The target is a DUF3703 domain-containing protein from Microthrix.

Target sequence: MSGRVPAPLAERLDANLGDARLVASNGDVDRAWMLLEEAHVLSQPWAWPHVRVHLAMLALGWRLRDCTEVVGQALRVLVAGPGSLTGRYPEGNTGRAAEPATRTMPVPDHLRELLELRRG

Starting minibinder: SRRRRARRFKESARRIYRRAREEGESPEELTFLRRALALALRLLTIIIGFSPEEIDEFMREFEEAFGLRD

The predicted pose of the binder on its target:
Amino acid sequence: MSGRVPAPLAERLDANLGDARLVASNGDVDRAWMLLEEAHVLSQPWAWPHVRVHLAMLALGWRLRDCTEVVGQALRVLVAGPGSLTGRYPEGNTGRAAEPATRTMPVPDHLRELLELRRG
Amino acid sequence: SRRRRARRFKESARRIYRRAREEGESPEELTFLRRALALALRLLTIIIGFSPEEIDEFMREFEEAFGLRD
Repeated sequence: MSGRVPAPLAERLDANLGDARLVASNGDVDRAWMLLEEAHVLSQPWAWPHVRVHLAMLALGWRLRDCTEVVGQALRVLVAGPGSLTGRYPEGNTGRAAEPATRTMPVPDHLRELLELRRG
Repeated sequence: SRRRRARRFKESARRIYRRAREEGESPEELTFLRRALALALRLLTIIIGFSPEEIDEFMREFEEAFGLRD
């Protein structure tokens, strides 16, 4: 079972999820995905936040009628919780269906400080 | 249409599996992926409103496509 999400990280995750919904409703799809990708990188160590981000990605893909994202995110909703609980998640992965679910990717520098909060 | 969307879901699931095979995933990982994709497709067809009979037929078609390609 993962530890609790640090409050600053939880606030950033909530902000990114809310902002992504808002900018998507205004037609800025590229920024919506960017916000969700950041949320995904930050959320992976915790089961519920990780699943929550994939649910948001699923909803966006559904809204956009992007069948690849829909199927890929549905898959990820099913496996994200176990992945977080076992520590078997690819750090830095953006969570997008176009990327293999297991691909480790570079962690953007601006997110690295927030990720250090998971230690304490 | 509902039927066209389901067919596109199946095609997308096929592409995800093929990509994993091309990247050299182990047979065990590919079996898990196939089963996870099948469950994801069942959930999606429930969401778009397929009846249980329609879901069973759709899933048979999905599974046959994998079997014929292996």

All structures and outcomes here come from computation, so each gain or loss is a prediction rather than a measured affinity.

## Mutant 1: Arg19 and Leu43

Swapping the binder's arginine 19 to glutamine and leucine 43 to phenylalanine gave a predicted loss. Arg19, on helix 1, had hydrogen-bonded to the backbone of target Ala98, while Leu43, on helix 2, had no consistent partner. The mutant could not be placed reliably, and either swap may have been responsible.

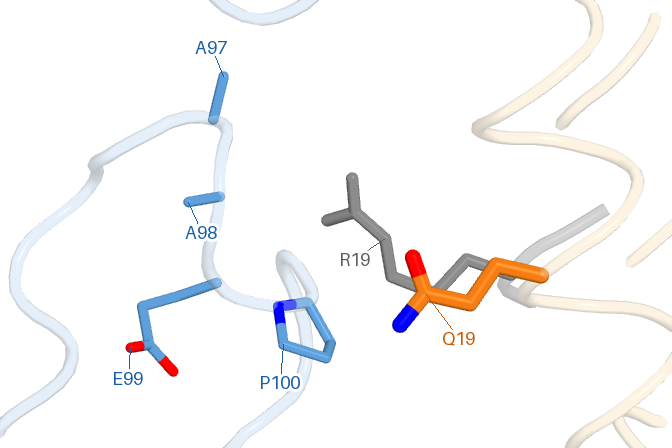
Arginine 19 to glutamine, overlaid on the parent pose near target Ala98 and Pro100, with the old side chain gray, the new one orange and target residues blue. Dashes in these pictures mark polar contacts in a single prediction; only those that persist from model to model count as bonds in the text.

## Mutant 2: Ser12 and Ile16

A predicted loss followed from changing serine 12 to threonine and isoleucine 16 to lysine. Both original helix 1 residues had rested against target Val71. The new pose was uncertain, but a charged lysine plausibly suited this nonpolar spot poorly.

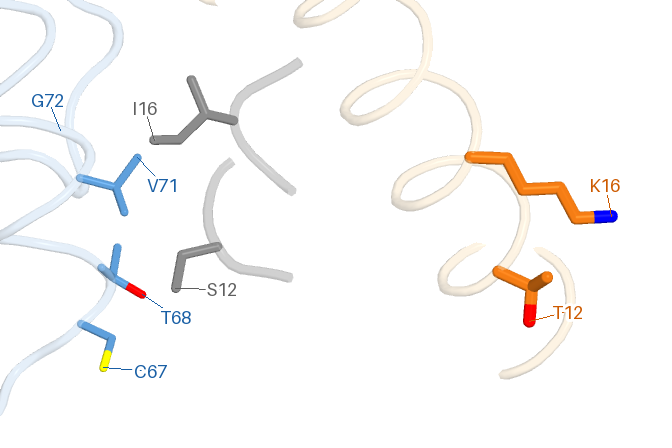
Serine 12 to threonine and isoleucine 16 to lysine, overlaid on the parent pose near target Thr68 and Val71.

## Mutant 3: Phe9

Phenylalanine 9 to leucine, made alone, produced a predicted loss. The ring had reached from helix 1 across target Trp62, Cys67, Val70 and Val71. No dependable complex emerged with leucine, which is also hydrophobic but was probably too small to cover this patch.

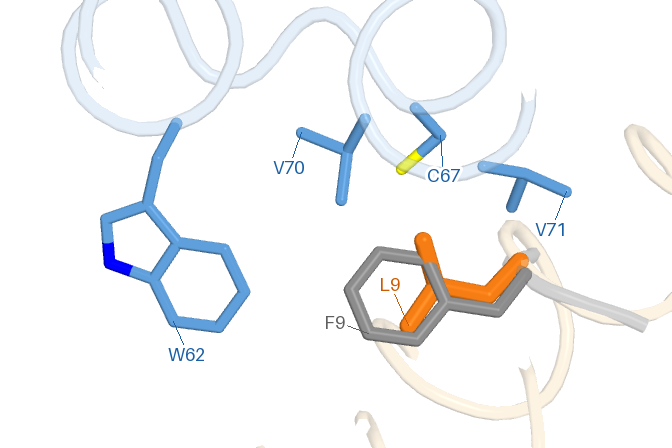
Phenylalanine 9 to leucine, with target Trp62, Cys67, Val70 and Val71.

## Mutant 4: Leu39 and Leu44

Leucine 39 to proline with leucine 44 to glutamate registered a predicted loss. Leu39 had lain against target Leu78, and Leu44 against target Val70, Val71 and Ala74. Proline could have disrupted helix 2, and glutamate brought charge to a greasy surface; either might explain why no clear pose was found.

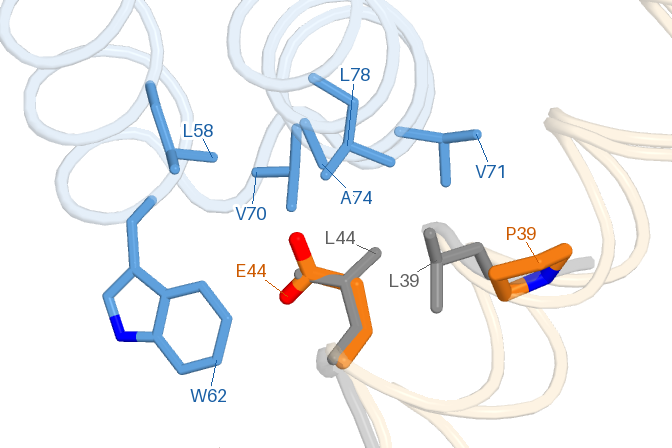
Leucine 39 to proline and leucine 44 to glutamate, overlaid on the parent pose near target Val70, Val71, Ala74 and Leu78.

## Mutant 5: Arg19 and Glu23

Arginine 19 to lysine and glutamate 23 to methionine left the prediction essentially unchanged. Lysine kept the hydrogen bond to target Ala98 and also met target Pro100. Methionine settled against that proline too, where glutamate had only grazed it and target Arg103. Binder Ser12 gained a hydrogen bond to the backbone of target Thr68, yet the extra contacts brought no net benefit.

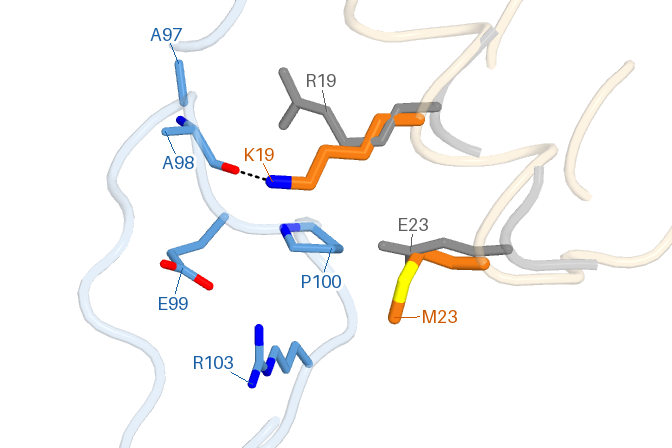
Arginine 19 to lysine and glutamate 23 to methionine, with target Ala98, Pro100 and Arg103.

## Mutant 6: Ala13 and Arg35

Changing alanine 13 to leucine and arginine 35 to alanine led to a predicted loss. Ala13 had just brushed target Val71, and Arg35 had made no lasting contact. Leucine may have crowded the interface, but without a trustworthy pose the cause remained open.

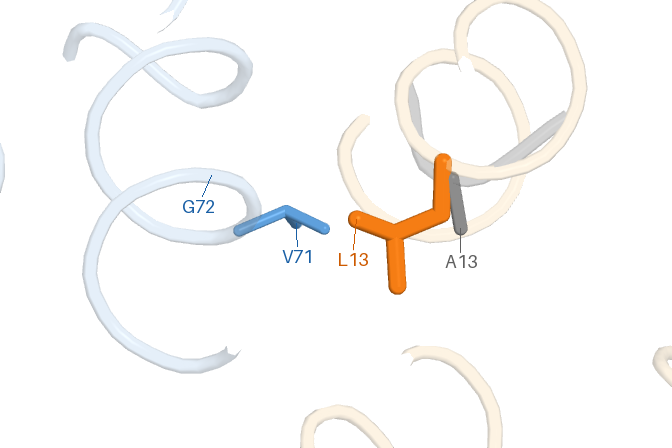
Alanine 13 to leucine, overlaid on the parent pose near target Val71 and Gly72.

## Mutant 7: Ile16 and Arg19

Isoleucine 16 to histidine and arginine 19 to tyrosine brought a predicted loss, with no convincing placement. The swaps replaced a nonpolar partner of target Val71 and the flexible hydrogen-bond donor to target Ala98. Rigid rings may have served those roles less well.

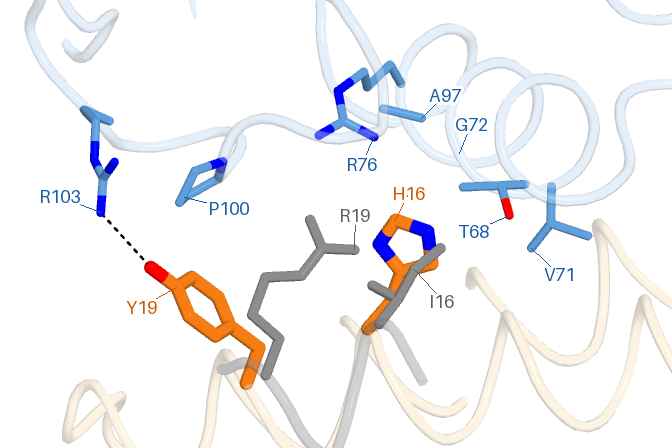
Isoleucine 16 to histidine and arginine 19 to tyrosine, with target Val71, Ala97 and Pro100.

## Mutant 8: Phe9 and Glu23

Phenylalanine 9 to tryptophan and glutamate 23 to tyrosine yielded a large predicted gain. Trp9 retained target Trp62, Cys67, Val70 and Val71, presumably covering them more fully. Tyr23 lay against target Pro100 and Arg103, which glutamate had scarcely reached; aromatic rings often stack well on both residue types. Binder Glu25 gained a hydrogen bond to target Thr102, while binder Arg5 drew back from target Trp62. Neither swap could be credited alone, and both entered the parent sequence.

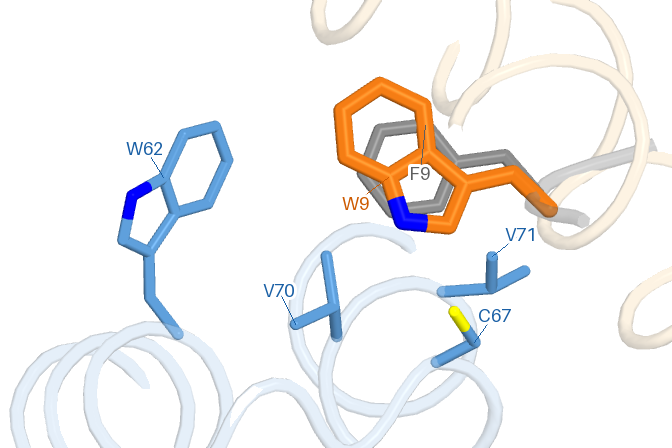
Phenylalanine 9 to tryptophan, with target Trp62, Cys67, Val70 and Val71.

## Mutant 9: Ala40

Alanine 40 to isoleucine caused a large predicted loss. On helix 2, alanine had sat against target Ala74, whereas isoleucine also reached target Val71, Leu75 and Leu78. Binder Arg19 gained contact with target Ala98, but binder Trp9, Leu39 and Leu44 lost target Val70, Leu78 and Val71, respectively. The bulkier side chain apparently wedged the surfaces apart, gaining contacts at its neighbors' expense.

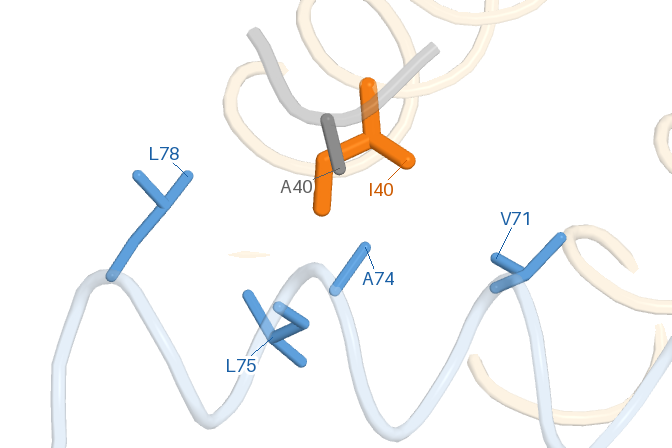
Alanine 40 to isoleucine, with target Val71, Ala74, Leu75 and Leu78.

## Mutant 10: Glu25 and Leu44

Glutamate 25 to alanine and leucine 44 to phenylalanine came out about level in the prediction. The binder took a different pose, however. Position 25, in a loop, exchanged its hydrogen bond to target Thr102 for contact with target Trp48. Phe44 only skimmed target Leu75, leaving leucine's partners Val70, Val71 and Ala74. The tie therefore said little about the original site, and the parent sequence was kept.

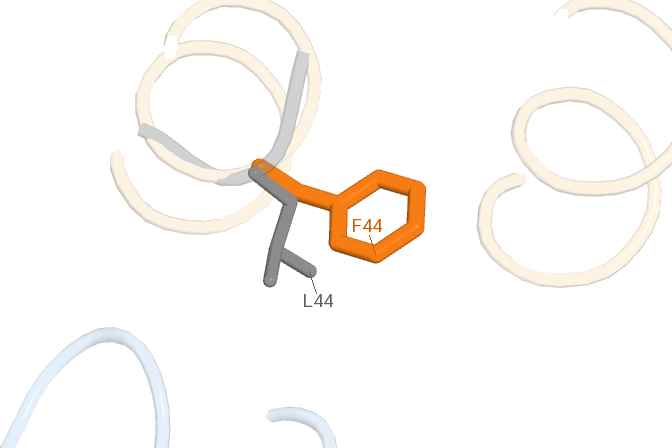
Leucine 44 to phenylalanine, with the old binder overlaid on the new pose and no target residue close enough to draw.

## Mutant 11: Leu37 and Ala40

With leucine 37 to valine and alanine 40 to leucine, the predicted loss was large. Leu37 had only lightly touched target Val71 and Leu75. No reliable pose remained, and by analogy with isoleucine, crowding at position 40 beside target Ala74 seemed the likelier cause.

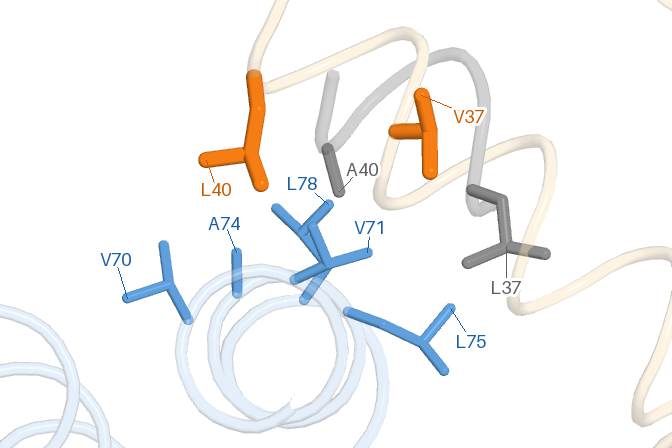
Leucine 37 to valine and alanine 40 to leucine, overlaid on the parent pose near target Val71, Ala74 and Leu75.

## Mutant 12: Arg8 and Ala40

Arginine 8 to methionine and alanine 40 to arginine resulted in a large predicted loss and an unresolved complex. Arg8 had leaned on target Cys67 from helix 1, and its replacement may have mattered. More suspect was the long, charged side chain in the tight nonpolar space by target Ala74.

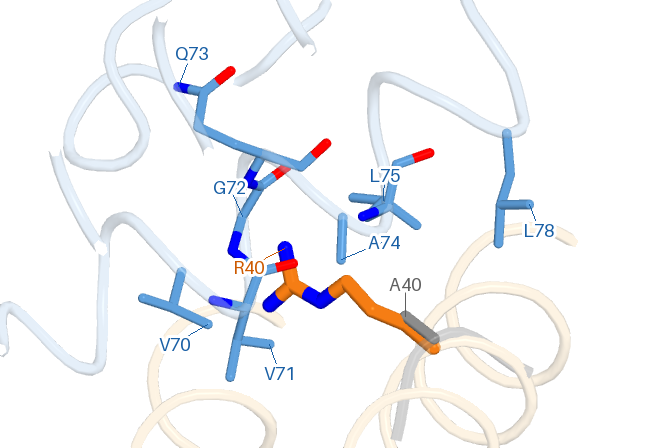
Alanine 40 to arginine, overlaid on the parent pose near target Val71, Ala74, Leu75 and Leu78.

## Mutant 13: Phe58

Phenylalanine 58 to tyrosine gave a predicted gain and was carried forward. Neither side chain at this helix 3 position engaged the target consistently, so contacts did not explain the result. The added hydroxyl may have acted through the binder's own fold.

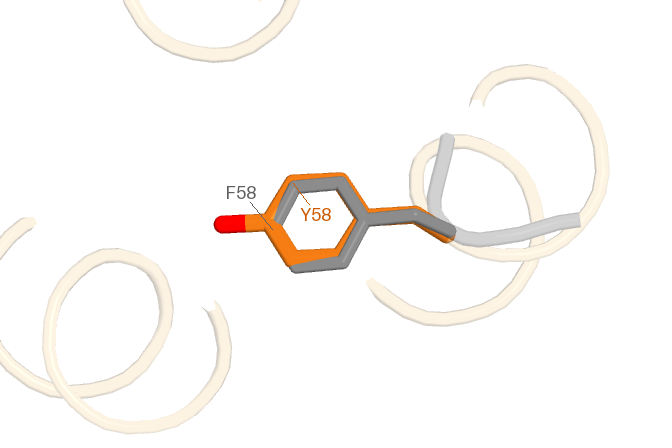
Phenylalanine 58 to tyrosine, with no target residue close enough to draw.

## Mutant 14: Arg5 and Leu43

A predicted gain came from arginine 5 to leucine with leucine 43 to isoleucine, and both joined the parent sequence. Position 5 traded a glancing contact with target Trp62 for one with target Cys67. Position 43, by now against target Leu78, stayed there. Arg5 had started out near target Arg65, so removing its charge may have eased repulsion, although the swaps were not tested separately.

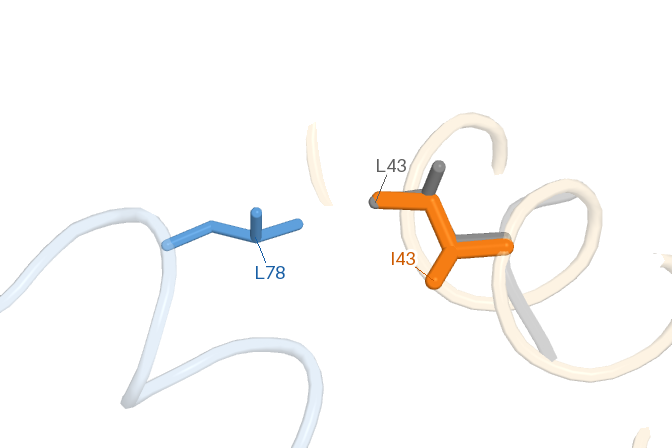
Leucine 43 to isoleucine, with target Leu78.

## Mutant 15: Tyr23 and Ala40

Tyrosine 23 to valine and alanine 40 to proline incurred a large predicted loss, leaving no credible pose. Valine removed the ring that had met target Pro100 and Arg103. Proline, lacking a backbone amide hydrogen, may have distorted helix 2 where alanine had fitted against target Ala74 and Leu75.

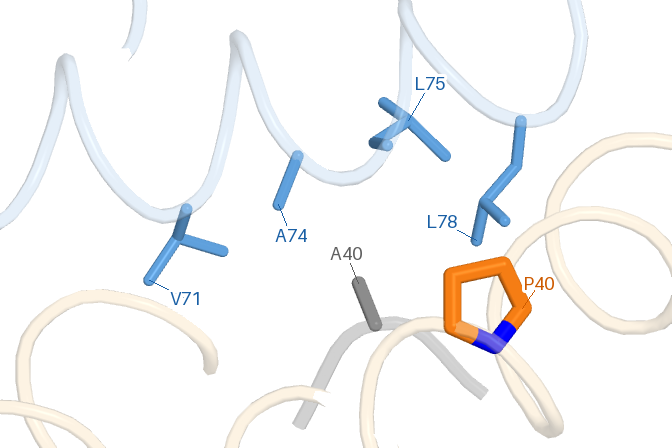
Alanine 40 to proline, overlaid on the parent pose near target Ala74 and Leu75.

## Mutant 16: Glu25 and Ala36

Glutamate 25 to lysine and alanine 36 to glycine showed a large predicted loss. Lysine preserved both the packing and the hydrogen bond with target Thr102. Glycine, however, nearly lost alanine's contact with target Leu75, and binder Leu33 and Ala40 parted from it as well. Losing a methyl group probably loosened helix 2, though the charge reversal could also have contributed.

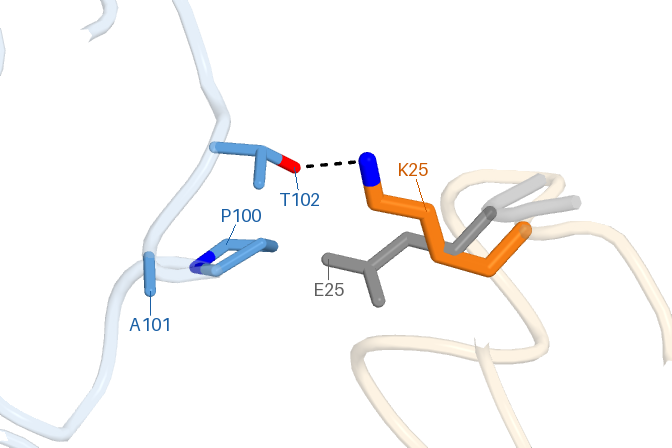
Glutamate 25 to lysine, with target Pro100, Ala101 and Thr102.

## What the target favors

The best design was mutant 14, a large predicted gain over the start, with a confidently modelled interface. It carried Leu5, Trp9, Tyr23, Ile43 and Tyr58.

Final sequence: SRRRLARRWKESARRIYRRAREYGESPEELTFLRRALALALRILTIIIGFSPEEIDEYMREFEEAFGLRD

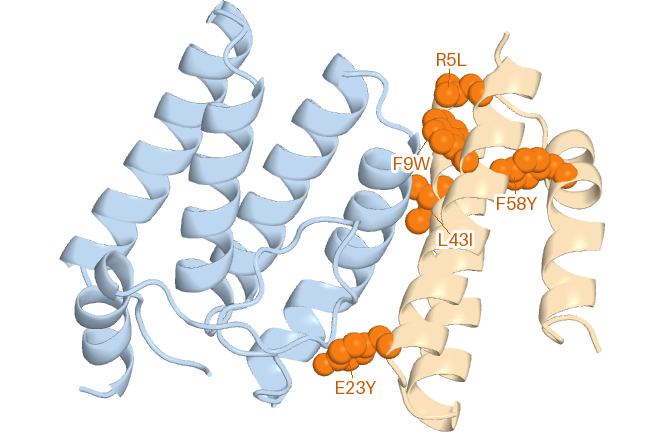
The final complex, with the target pale blue, the binder pale orange and side chains changed from the start as orange spheres.

The predictions favor a closely fitted hydrophobic core. On helix 1, binder position 9 suits a large aromatic across target Trp62, Cys67, Val70 and Val71, with nonpolar Ile16 also against Val71. On helix 2, binder Phe32, Leu33, Leu39, Ile43, Leu44 and Ile48 cover the target's helical surface from Trp62 to Val79. Between them, alanines at 36 and 40 appear to allow a close approach to target Leu75 and Ala74.

Around this core, binder Ser12 and Arg15 hydrogen-bond to target Thr68. The target's loop is met by a long basic residue at binder position 19 near Ala98, a tyrosine at 23 against Pro100 and Arg103, and a hydrogen-bonding residue at 25 beside Thr102.

The predictions argue most directly against enlarging position 40 or shrinking position 9. On the weaker evidence of paired swaps, they also disfavor charge at 16 or 44, and proline or glycine along the binding face of helix 2.